# Fitting a nanobody to an ArsR family regulator

The nanobody covers a helical face and neighboring loops of its target, an ArsR family transcriptional regulator from Pseudonocardiaceae. This surface mixes exposed hydrophobic side chains with arginines and small polar residues.

Target: MTASSLTHRDRAVLRAVADGRCEISGSSLLVDGLCCADQFAGLRLRSAGLISTRPGPAALTSAGYEILAAA

Starting nanobody: QVKLEESGGGLVQAGRSLRLSCAASEHLSSLNFIGWFRQAPGKERESVAVIDIILDETSYADSVKGRFTISRDNAKKTLYLQMNSLKPEDTAVYYCAALRYSGGWQESWGQGTQVTVSS

In silico complex, binder last:
Amino acid sequence: MTASSLTHRDRAVLRAVADGRCEISGSSLLVDGLCCADQFAGLRLRSAGLISTRPGPAALTSAGYEILAAA
Amino acid sequence: QVKLEESGGGLVQAGRSLRLSCAASEHLSSLNFIGWFRQAPGKERESVAVIDIILDETSYADSVKGRFTISRDNAKKTLYLQMNSLKPEDTAVYYCAALRYSGGWQESWGQGTQVTVSS
């Protein structure tokens, strides 16, 4: 996944992760304790290597930080 | 776009088991992810179990670990969810859903099948 292939919603989710507002629970990504309306947002971003995969607090990878900086 | 059709839902007593099936219109190997989601009355839809097709890895919601098993039969283009030790809180409409990247992300959902667990 490249910066040009990210949706506006994907970028908003990445910013929420950077702000420490997200948790990984199974295959779900929680934003501020609530399930993301986009049920697959977490899986897309994890698949692209932009966010962490371990359960618990979600974090950006170095690729995740780079993609947000390019915006 | 892949078509998905769930089956196997019904009314079942707590402690019993049920197996859901999801028939896909295409080979499962063409997908990035496929899995089961559920929505209980008055609650948000949640992920239950998902297969990462590319990595051949599975993940489960904490609430179902040890009780539910996701599996697939590639030859039959079918995804399964074996649900053991069912509880009343497992009552929900269960959806099969898939995600595929092909010039963009494509998301497909089945119509859902009702599972009702009586105490």
């Amino acid at each position: 996944m490249t910066a040009s292939s990210l949706t506006h919603r994907d970028r908003a989710v990445l910013r929420a992760v950077a702000d420490g507002r997200c948790e990984i629970s199974g295959s779900s990504l929680l934003v501020d304790g609530l399930c993301c309306a986009d049920q697959f947002a977490g899986l897309r971003l994890r698949s692209a290597g932009l966010i962490s995969t371990r359960p618990g607090p979600a974090a950006l990878t170095s690729a995740g930080y780079e993609i947000l900086a390019a915006a | 776009q892949v078509k998905l059709e769930e089956s196997g839902g019904g009314l079942v007593q707590a402690g019993r088991s049920l197996r859901l099936s999801c028939a896909a219109s295409e080979h499962l190997s063409s997908l990035n992810f496929i899995g089961w989601f559920r929505q209980a009355p008055g609650k948000e839809r949640e992920s239950v179990a998902v297969i990462d097709i590319i990595l051949d890895e599975t993940s489960y919601a904490d609430s179902v670990k040890g009780r539910f098993t996701i599996s697939r039969d590639n030859a039959k283009k079918t995804l399964y969810l074996q649900m053991n030790s069912l509880k009343p809180e497992d009552t929900a409409v269960y959806y099969c859903a898939a995600l595929r990247y092909s010039g963009g992300w494509q998301e497909s959902w089945g119509q859902g099948t009702q599972v009702t667990v009586s105490s």

Numbering runs sequentially along each chain, without an antibody numbering scheme. All structures and outcomes are computed, and none has been checked by experiment. Each candidate makes replacements in the parent, the best nanobody so far, and only a superior candidate's replacements are carried forward.

## Candidate 1

Problem: How does F33W+D52L+L99G, one replacement in each CDR loop, fare?

Solution: It is far superior by the score and becomes the parent. Trp33 keeps phenylalanine's contacts with target Leu43 and Ser47 and adds Phe40. Leu52 packs against target Arg46 and Thr53, where aspartate made no lasting contact, while Gly99 gives up leucine's contacts with target Phe40 and Arg44. Broader nonpolar packing may explain the gain, but no single replacement can be credited.

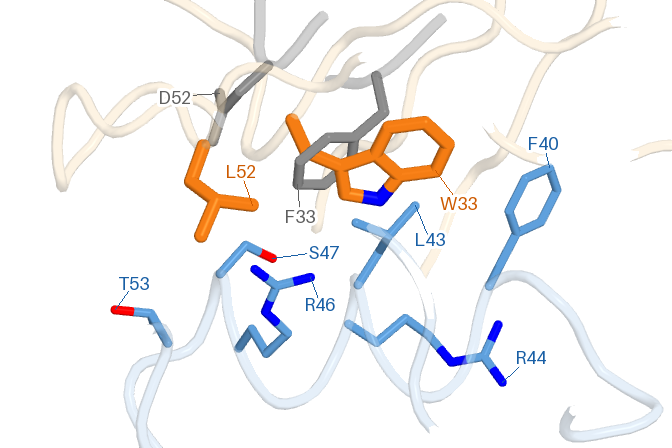
F33W+D52L near target Phe40, Leu43, Arg46 and Thr53, with old side chains gray, new ones orange and target residues blue. These views use one predicted model apiece and draw its polar contacts as dashes; a bond that most other predictions lack is treated as absent in the text.

## Candidate 2

Problem: What does S59Y do in CDR2?

Solution: The score rates it superior, so Tyr59 stays. Serine touched only target Ser27. Tyrosine also lies against target Thr53, Arg54 and Pro55 and hydrogen-bonds to Thr53, its ring apparently spanning two loops.

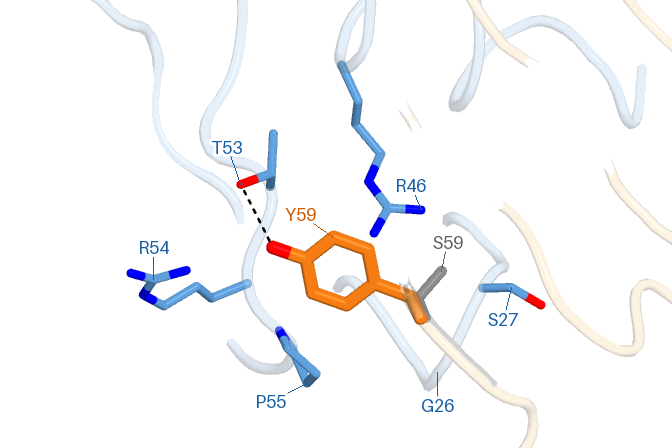
S59Y beside target Ser27, Thr53, Arg54 and Pro55.

## Candidate 3

Problem: What follows from L55F+Y59A+E107L, across CDR2 and CDR3?

Solution: The candidate is far inferior by the score, with no reliable pose. Leu55 only grazed the target, but alanine removes Tyr59's ring, and leucine cannot keep Glu107's salt bridge to target Arg44. Either loss could matter.

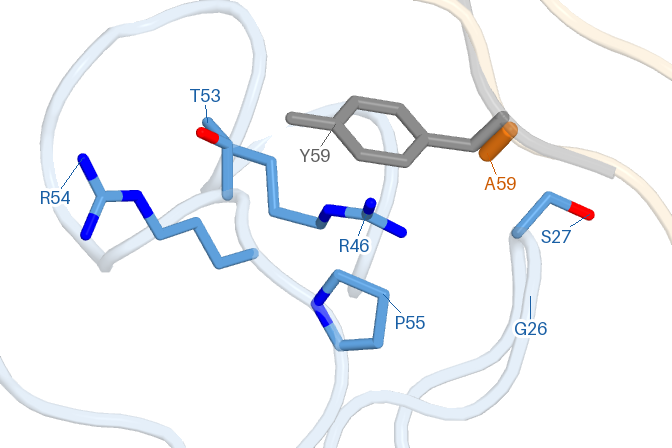
Y59A near target Ser27, Thr53 and Pro55.

## Candidate 4

Problem: Does CDR2 favor E57F?

Solution: No, it is far inferior by the score, and its placement is uncertain. Glu57 hydrogen-bonds to target Thr53. A phenyl ring cannot, which suggests this spot needs a polar partner.

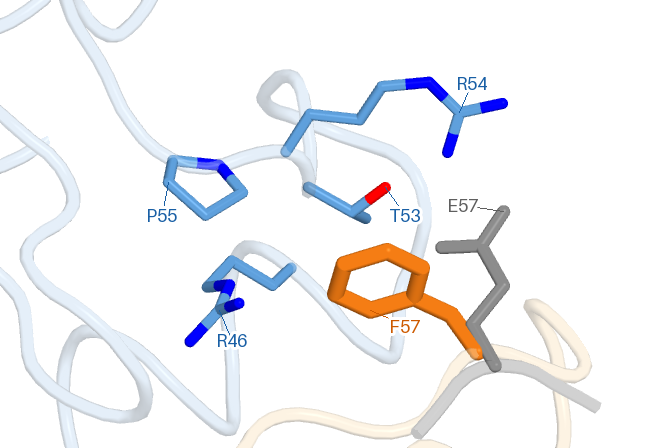
E57F, overlaid on the parent's pose, near target Arg46 and Thr53.

## Candidate 5

Problem: How does W33N in CDR1 compare?

Solution: By the score it is far inferior, and no dependable complex emerges. Small, polar asparagine probably cannot cover target Phe40, Leu43 and Ser47 as tryptophan does.

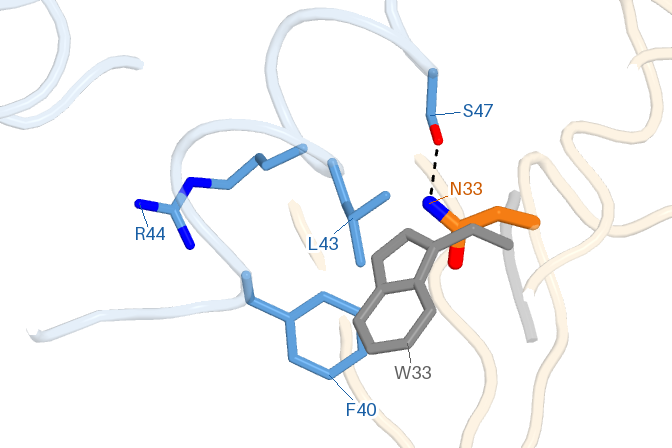
W33N facing target Phe40, Leu43 and Ser47.

## Candidate 6

Problem: What happens with L52D+Y59S+Y101S?

Solution: The result is far inferior by the score and lacks a trustworthy pose. Two CDR2 positions revert to their starting residues, and CDR3 loses the ring resting on target Met1 and Ser5. Lost packing surface is a likely cause.

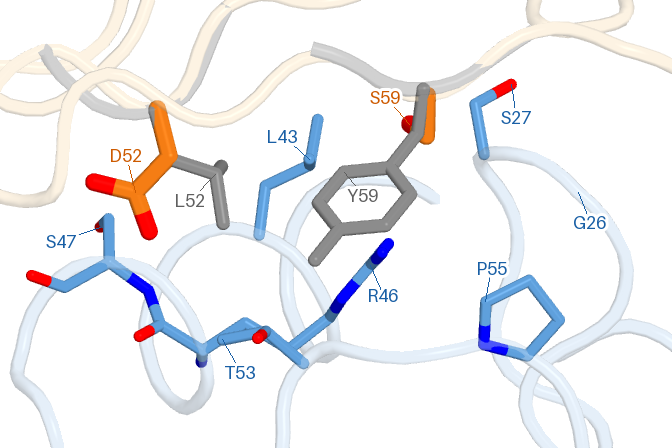
L52D+Y59S, overlaid on the parent's pose, near target Ser27, Arg46 and Thr53.

## Candidate 7

Problem: What if W105D+E107W exchanges aromatic and acidic character within CDR3?

Solution: This proves far inferior by the score, with no settled pose. In the parent, Trp105 packs against target Met1 and Arg44 while Glu107 pairs with that arginine's charge. Ring and acid do not appear interchangeable.

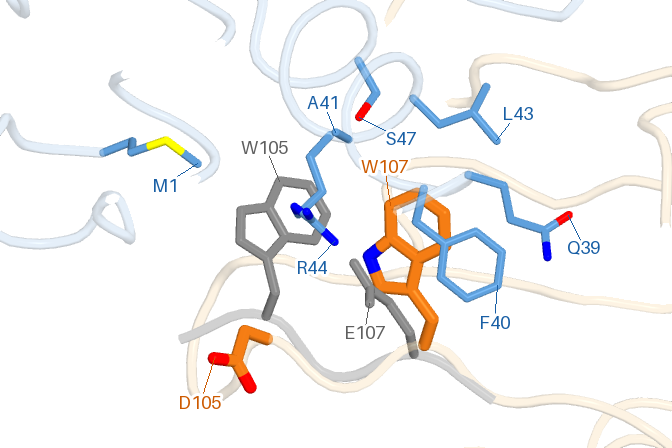
W105D+E107W, overlaid on the parent's pose, near target Met1, Phe40 and Arg44.

## Candidate 8

Problem: How does L52M in CDR2 perform?

Solution: It is far inferior by the score. Methionine keeps leucine's contact with target Arg46 but trades Thr53 for Leu43 and Ser47, and binder Tyr59 leaves target Arg54. Leucine's branched shape may fit better, though these shifts hardly explain so large a drop.

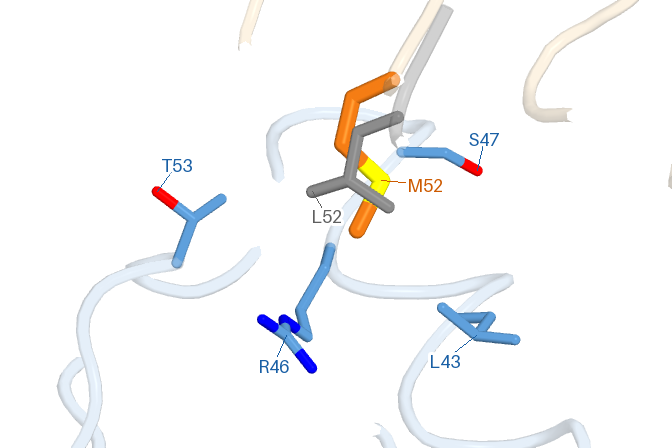
L52M among target Leu43, Arg46, Ser47 and Thr53.

## Candidate 9

Problem: What comes of L55M+Y101W, in CDR2 and CDR3?

Solution: Superior by the score, this becomes the parent. Leu55 only brushed target Arg46 and Thr53, whereas Met55 settles against target Ser47. Trp101 meets target Met1 and Ser5, as tyrosine did. Methionine's flexible reach, the larger ring or both could be responsible.

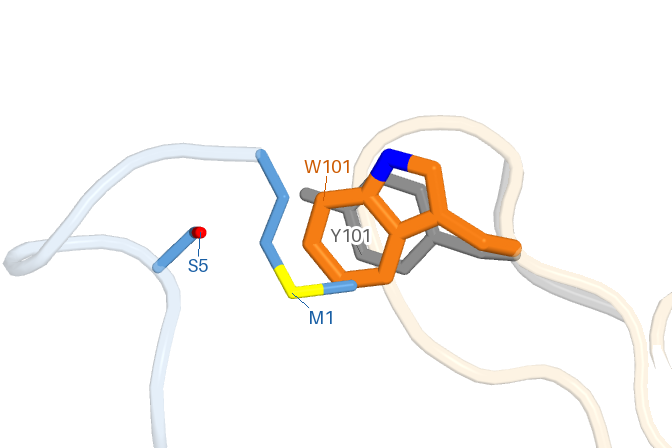
Y101W beside target Met1 and Ser5.

## Candidate 10

Problem: Where does L52R+W101Y+W105G stand?

Solution: It ranks far inferior by the score and cannot be placed reliably. Arg52 would bring positive charge near target Arg46, and Gly105 has no side chain for target Met1 and Arg44. Both seem likelier causes than Tyr101, which earlier parents carried.

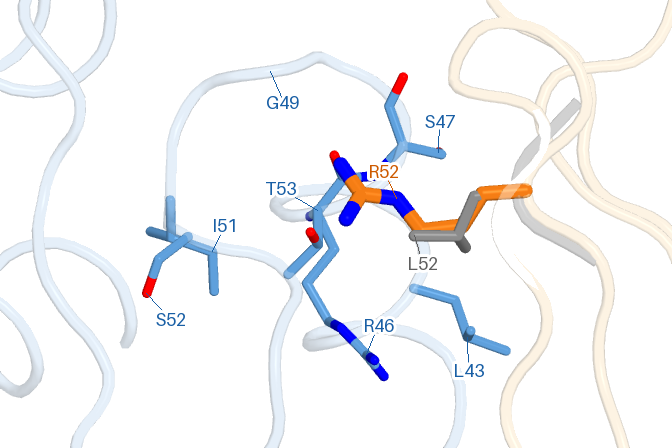
L52R, overlaid on the parent's pose, near target Arg46 and Thr53.

## Candidate 11

Problem: What is the effect of W33T+M55A+W101F?

Solution: The score marks it far inferior. Thr33 retains target Phe40 but loses Leu43 and Ser47, and Ala55 also loses target Ser47. Phe101 adds target Arg44 and Ala48 to its position's contacts, apparently too little to compensate.

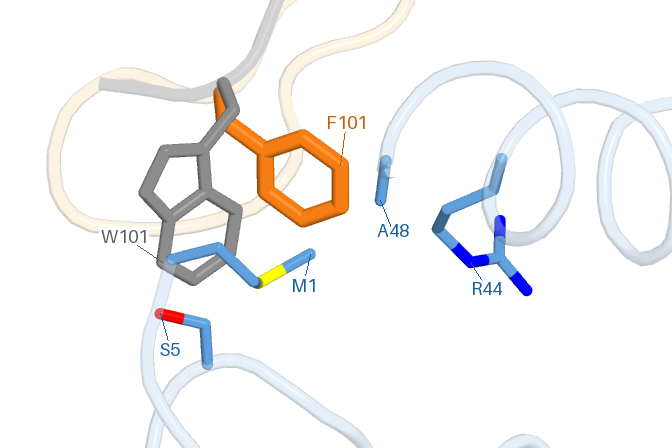
W101F near target Met1, Ser5, Arg44 and Ala48.

## Candidate 12

Problem: Does Y59E suit CDR2?

Solution: No, the candidate is far inferior by the score. Glutamate forms a salt bridge with target Arg46 but gives up all of tyrosine's loop contacts, and binder Val50 leaves target Ser27 and Leu43. One charge pair seems a poor substitute for that packing.

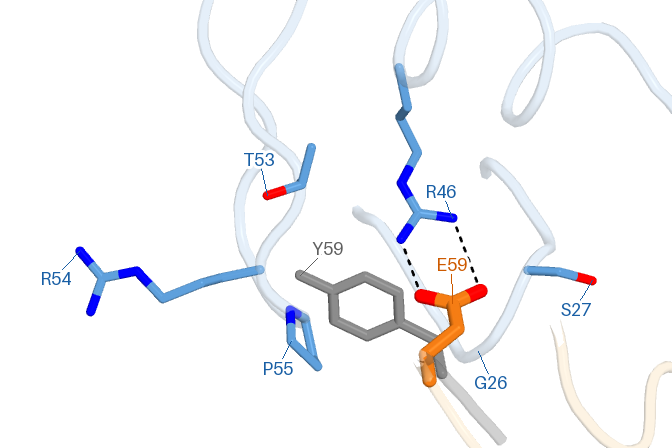
Y59E near target Ser27, Arg46 and Thr53.

## Candidate 13

Problem: How does N32Q+W33L+L52V fare in CDR1 and CDR2?

Solution: It comes out far inferior by the score. Gln32 and Leu33 keep their predecessors' partners, but the shorter Val52 trades target Arg46 and Thr53 for Ser47. Binder Tyr59 also loses its hydrogen bond to target Thr53, so a looser CDR2 fit may contribute.

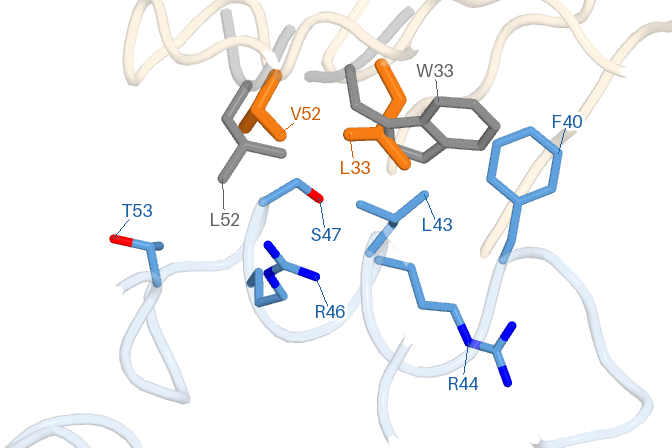
W33L+L52V near target Phe40, Leu43, Arg46 and Ser47.

## Candidate 14

Problem: What does W105Y do in CDR3?

Solution: It makes the design far inferior by the score. Tyrosine keeps target Arg44 but loses Met1, and binder Trp33 parts from target Phe40. Despite new hydrogen bonds elsewhere, the smaller ring seems unable to support the same seating.

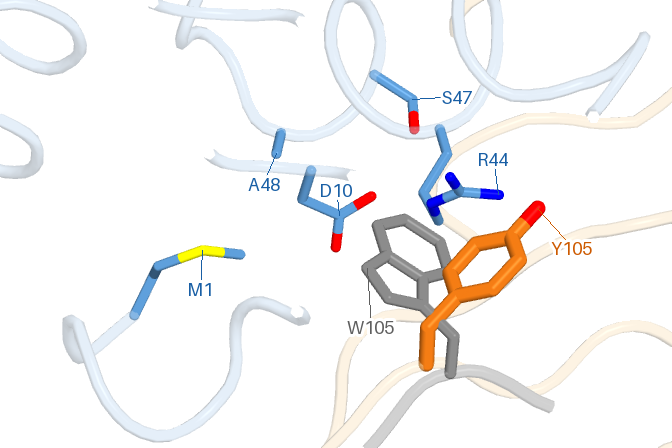
W105Y near target Met1 and Arg44.

## Candidate 15

Problem: What results from W33F+M55A+W101S?

Solution: By the score, a far inferior design. Phe33 touches the same residues as tryptophan, but Ala55 loses target Ser47, and Ser101 leaves target Ser5 and only skims Met1. Shrinking three side chains probably thins the interface.

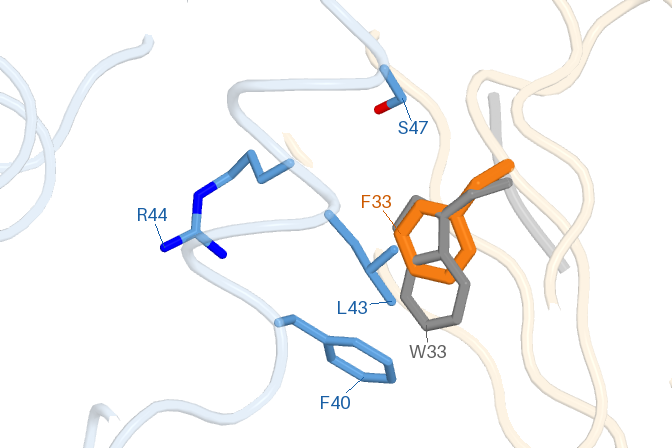
W33F facing target Phe40, Leu43 and Ser47.

## Candidate 16

Problem: How does W33F+L52D+W101S compare?

Solution: It is far inferior by the score. Phe33 loses target Ser47, Asp52 moves from target Arg46 and Thr53 to that serine, and Ser101 disengages. Binder Tyr59 also leaves target Thr53, suggesting that the disruption spreads beyond the replaced positions.

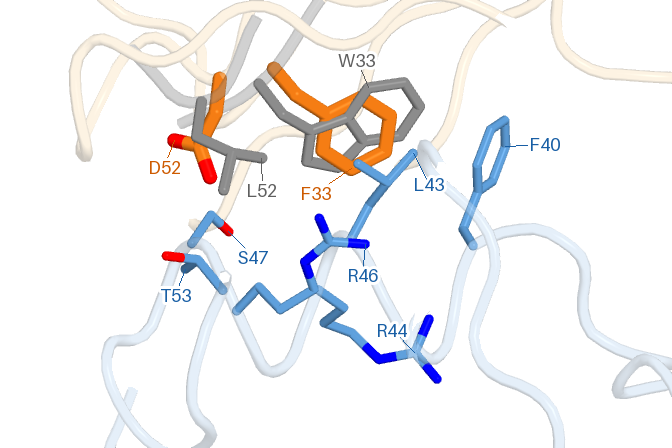
W33F+L52D near target Phe40, Arg46, Ser47 and Thr53.

## Candidate 17

Problem: Does CDR3 favor E107F?

Solution: No, the score places it far inferior, without a credible pose. Glu107 lies against target Phe40 and Arg44. A ring might suit the former, but it cannot form the salt bridge to the latter, plausibly the important loss.

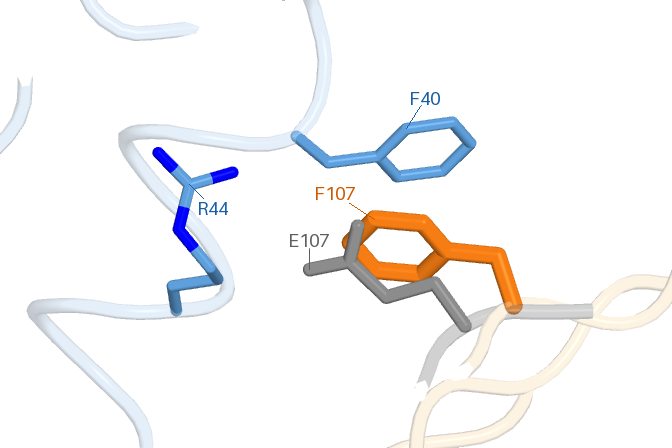
E107F beside target Phe40 and Arg44.

## Candidate 18

Problem: What does W101S do by itself in CDR3?

Solution: The candidate is inferior by the score. Serine loses tryptophan's contacts with target Met1 and Ser5, so bulk appears useful here. The milder drop implies that the other replacements in candidates 15 and 16 added to their losses.

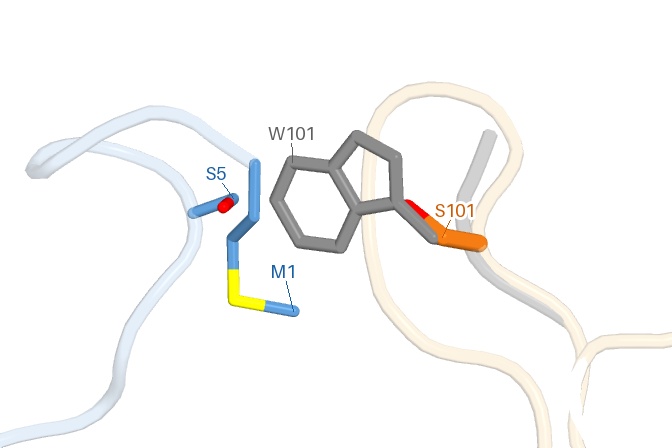
W101S beside target Met1 and Ser5.

## Candidate 19

Problem: What happens with W33N+E57L+Y59L?

Solution: Far inferior by the score, it yields no convincing complex. W33N was already costly alone, so the leucines' share is unclear, although neither side chain can hydrogen-bond to target Thr53 as Glu57 and Tyr59 do.

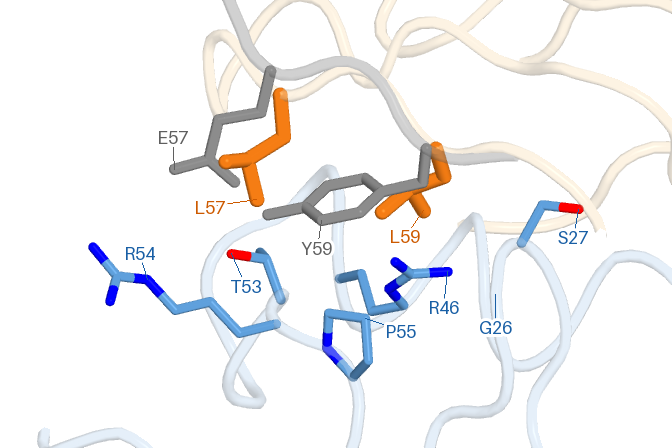
E57L+Y59L, overlaid on the parent's pose, near target Ser27, Thr53 and Pro55.

## The best design

Candidate 9 is the best overall, far superior to the start by the score, with a confidently predicted interface. It carries F33W+D52L+L55M+S59Y+L99G+Y101W.

Final nanobody: QVKLEESGGGLVQAGRSLRLSCAASEHLSSLNWIGWFRQAPGKERESVAVILIIMDETYYADSVKGRFTISRDNAKKTLYLQMNSLKPEDTAVYYCAAGRWSGGWQESWGQGTQVTVSS

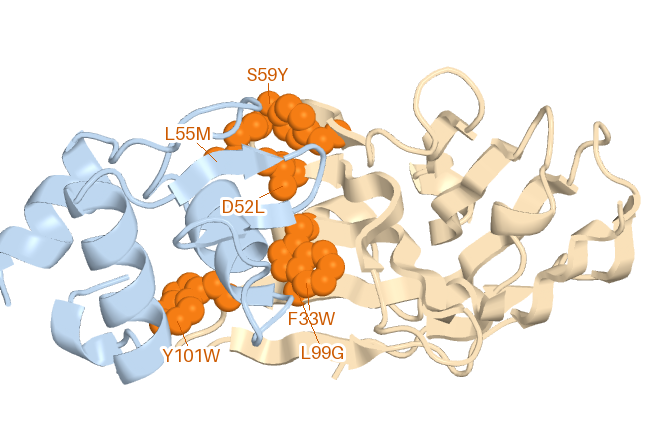
The final complex, with the target pale blue, the binder pale orange and side chains that differ from the start as orange spheres.

## What this target wants

Along the target's helix, the predictions favor large aromatic side chains: binder Trp33 over target Phe40, Leu43 and Ser47, and binder Trp105 against target Met1 and Arg44. They also favor an acid at binder position 107 to pair with that arginine, and a ring at 101 for target Met1 and Ser5. Framework Phe37 and Trp109, never varied, add packing around target Phe40.

In CDR2, the preferred set is branched Leu52 against target Arg46 and Thr53, polar Glu57 bonding to that threonine, and Tyr59 supplying both a ring and a hydrogen bond. Binder Met55 and Gly99 belong to the best design, but their separate value is unknown.

The predictions argue against shrinking the aromatics, putting hydrophobic residues in place of the two glutamates, or trading broad packing for one salt bridge. Even conservative replacements such as L52M and W105Y carry a large predicted cost.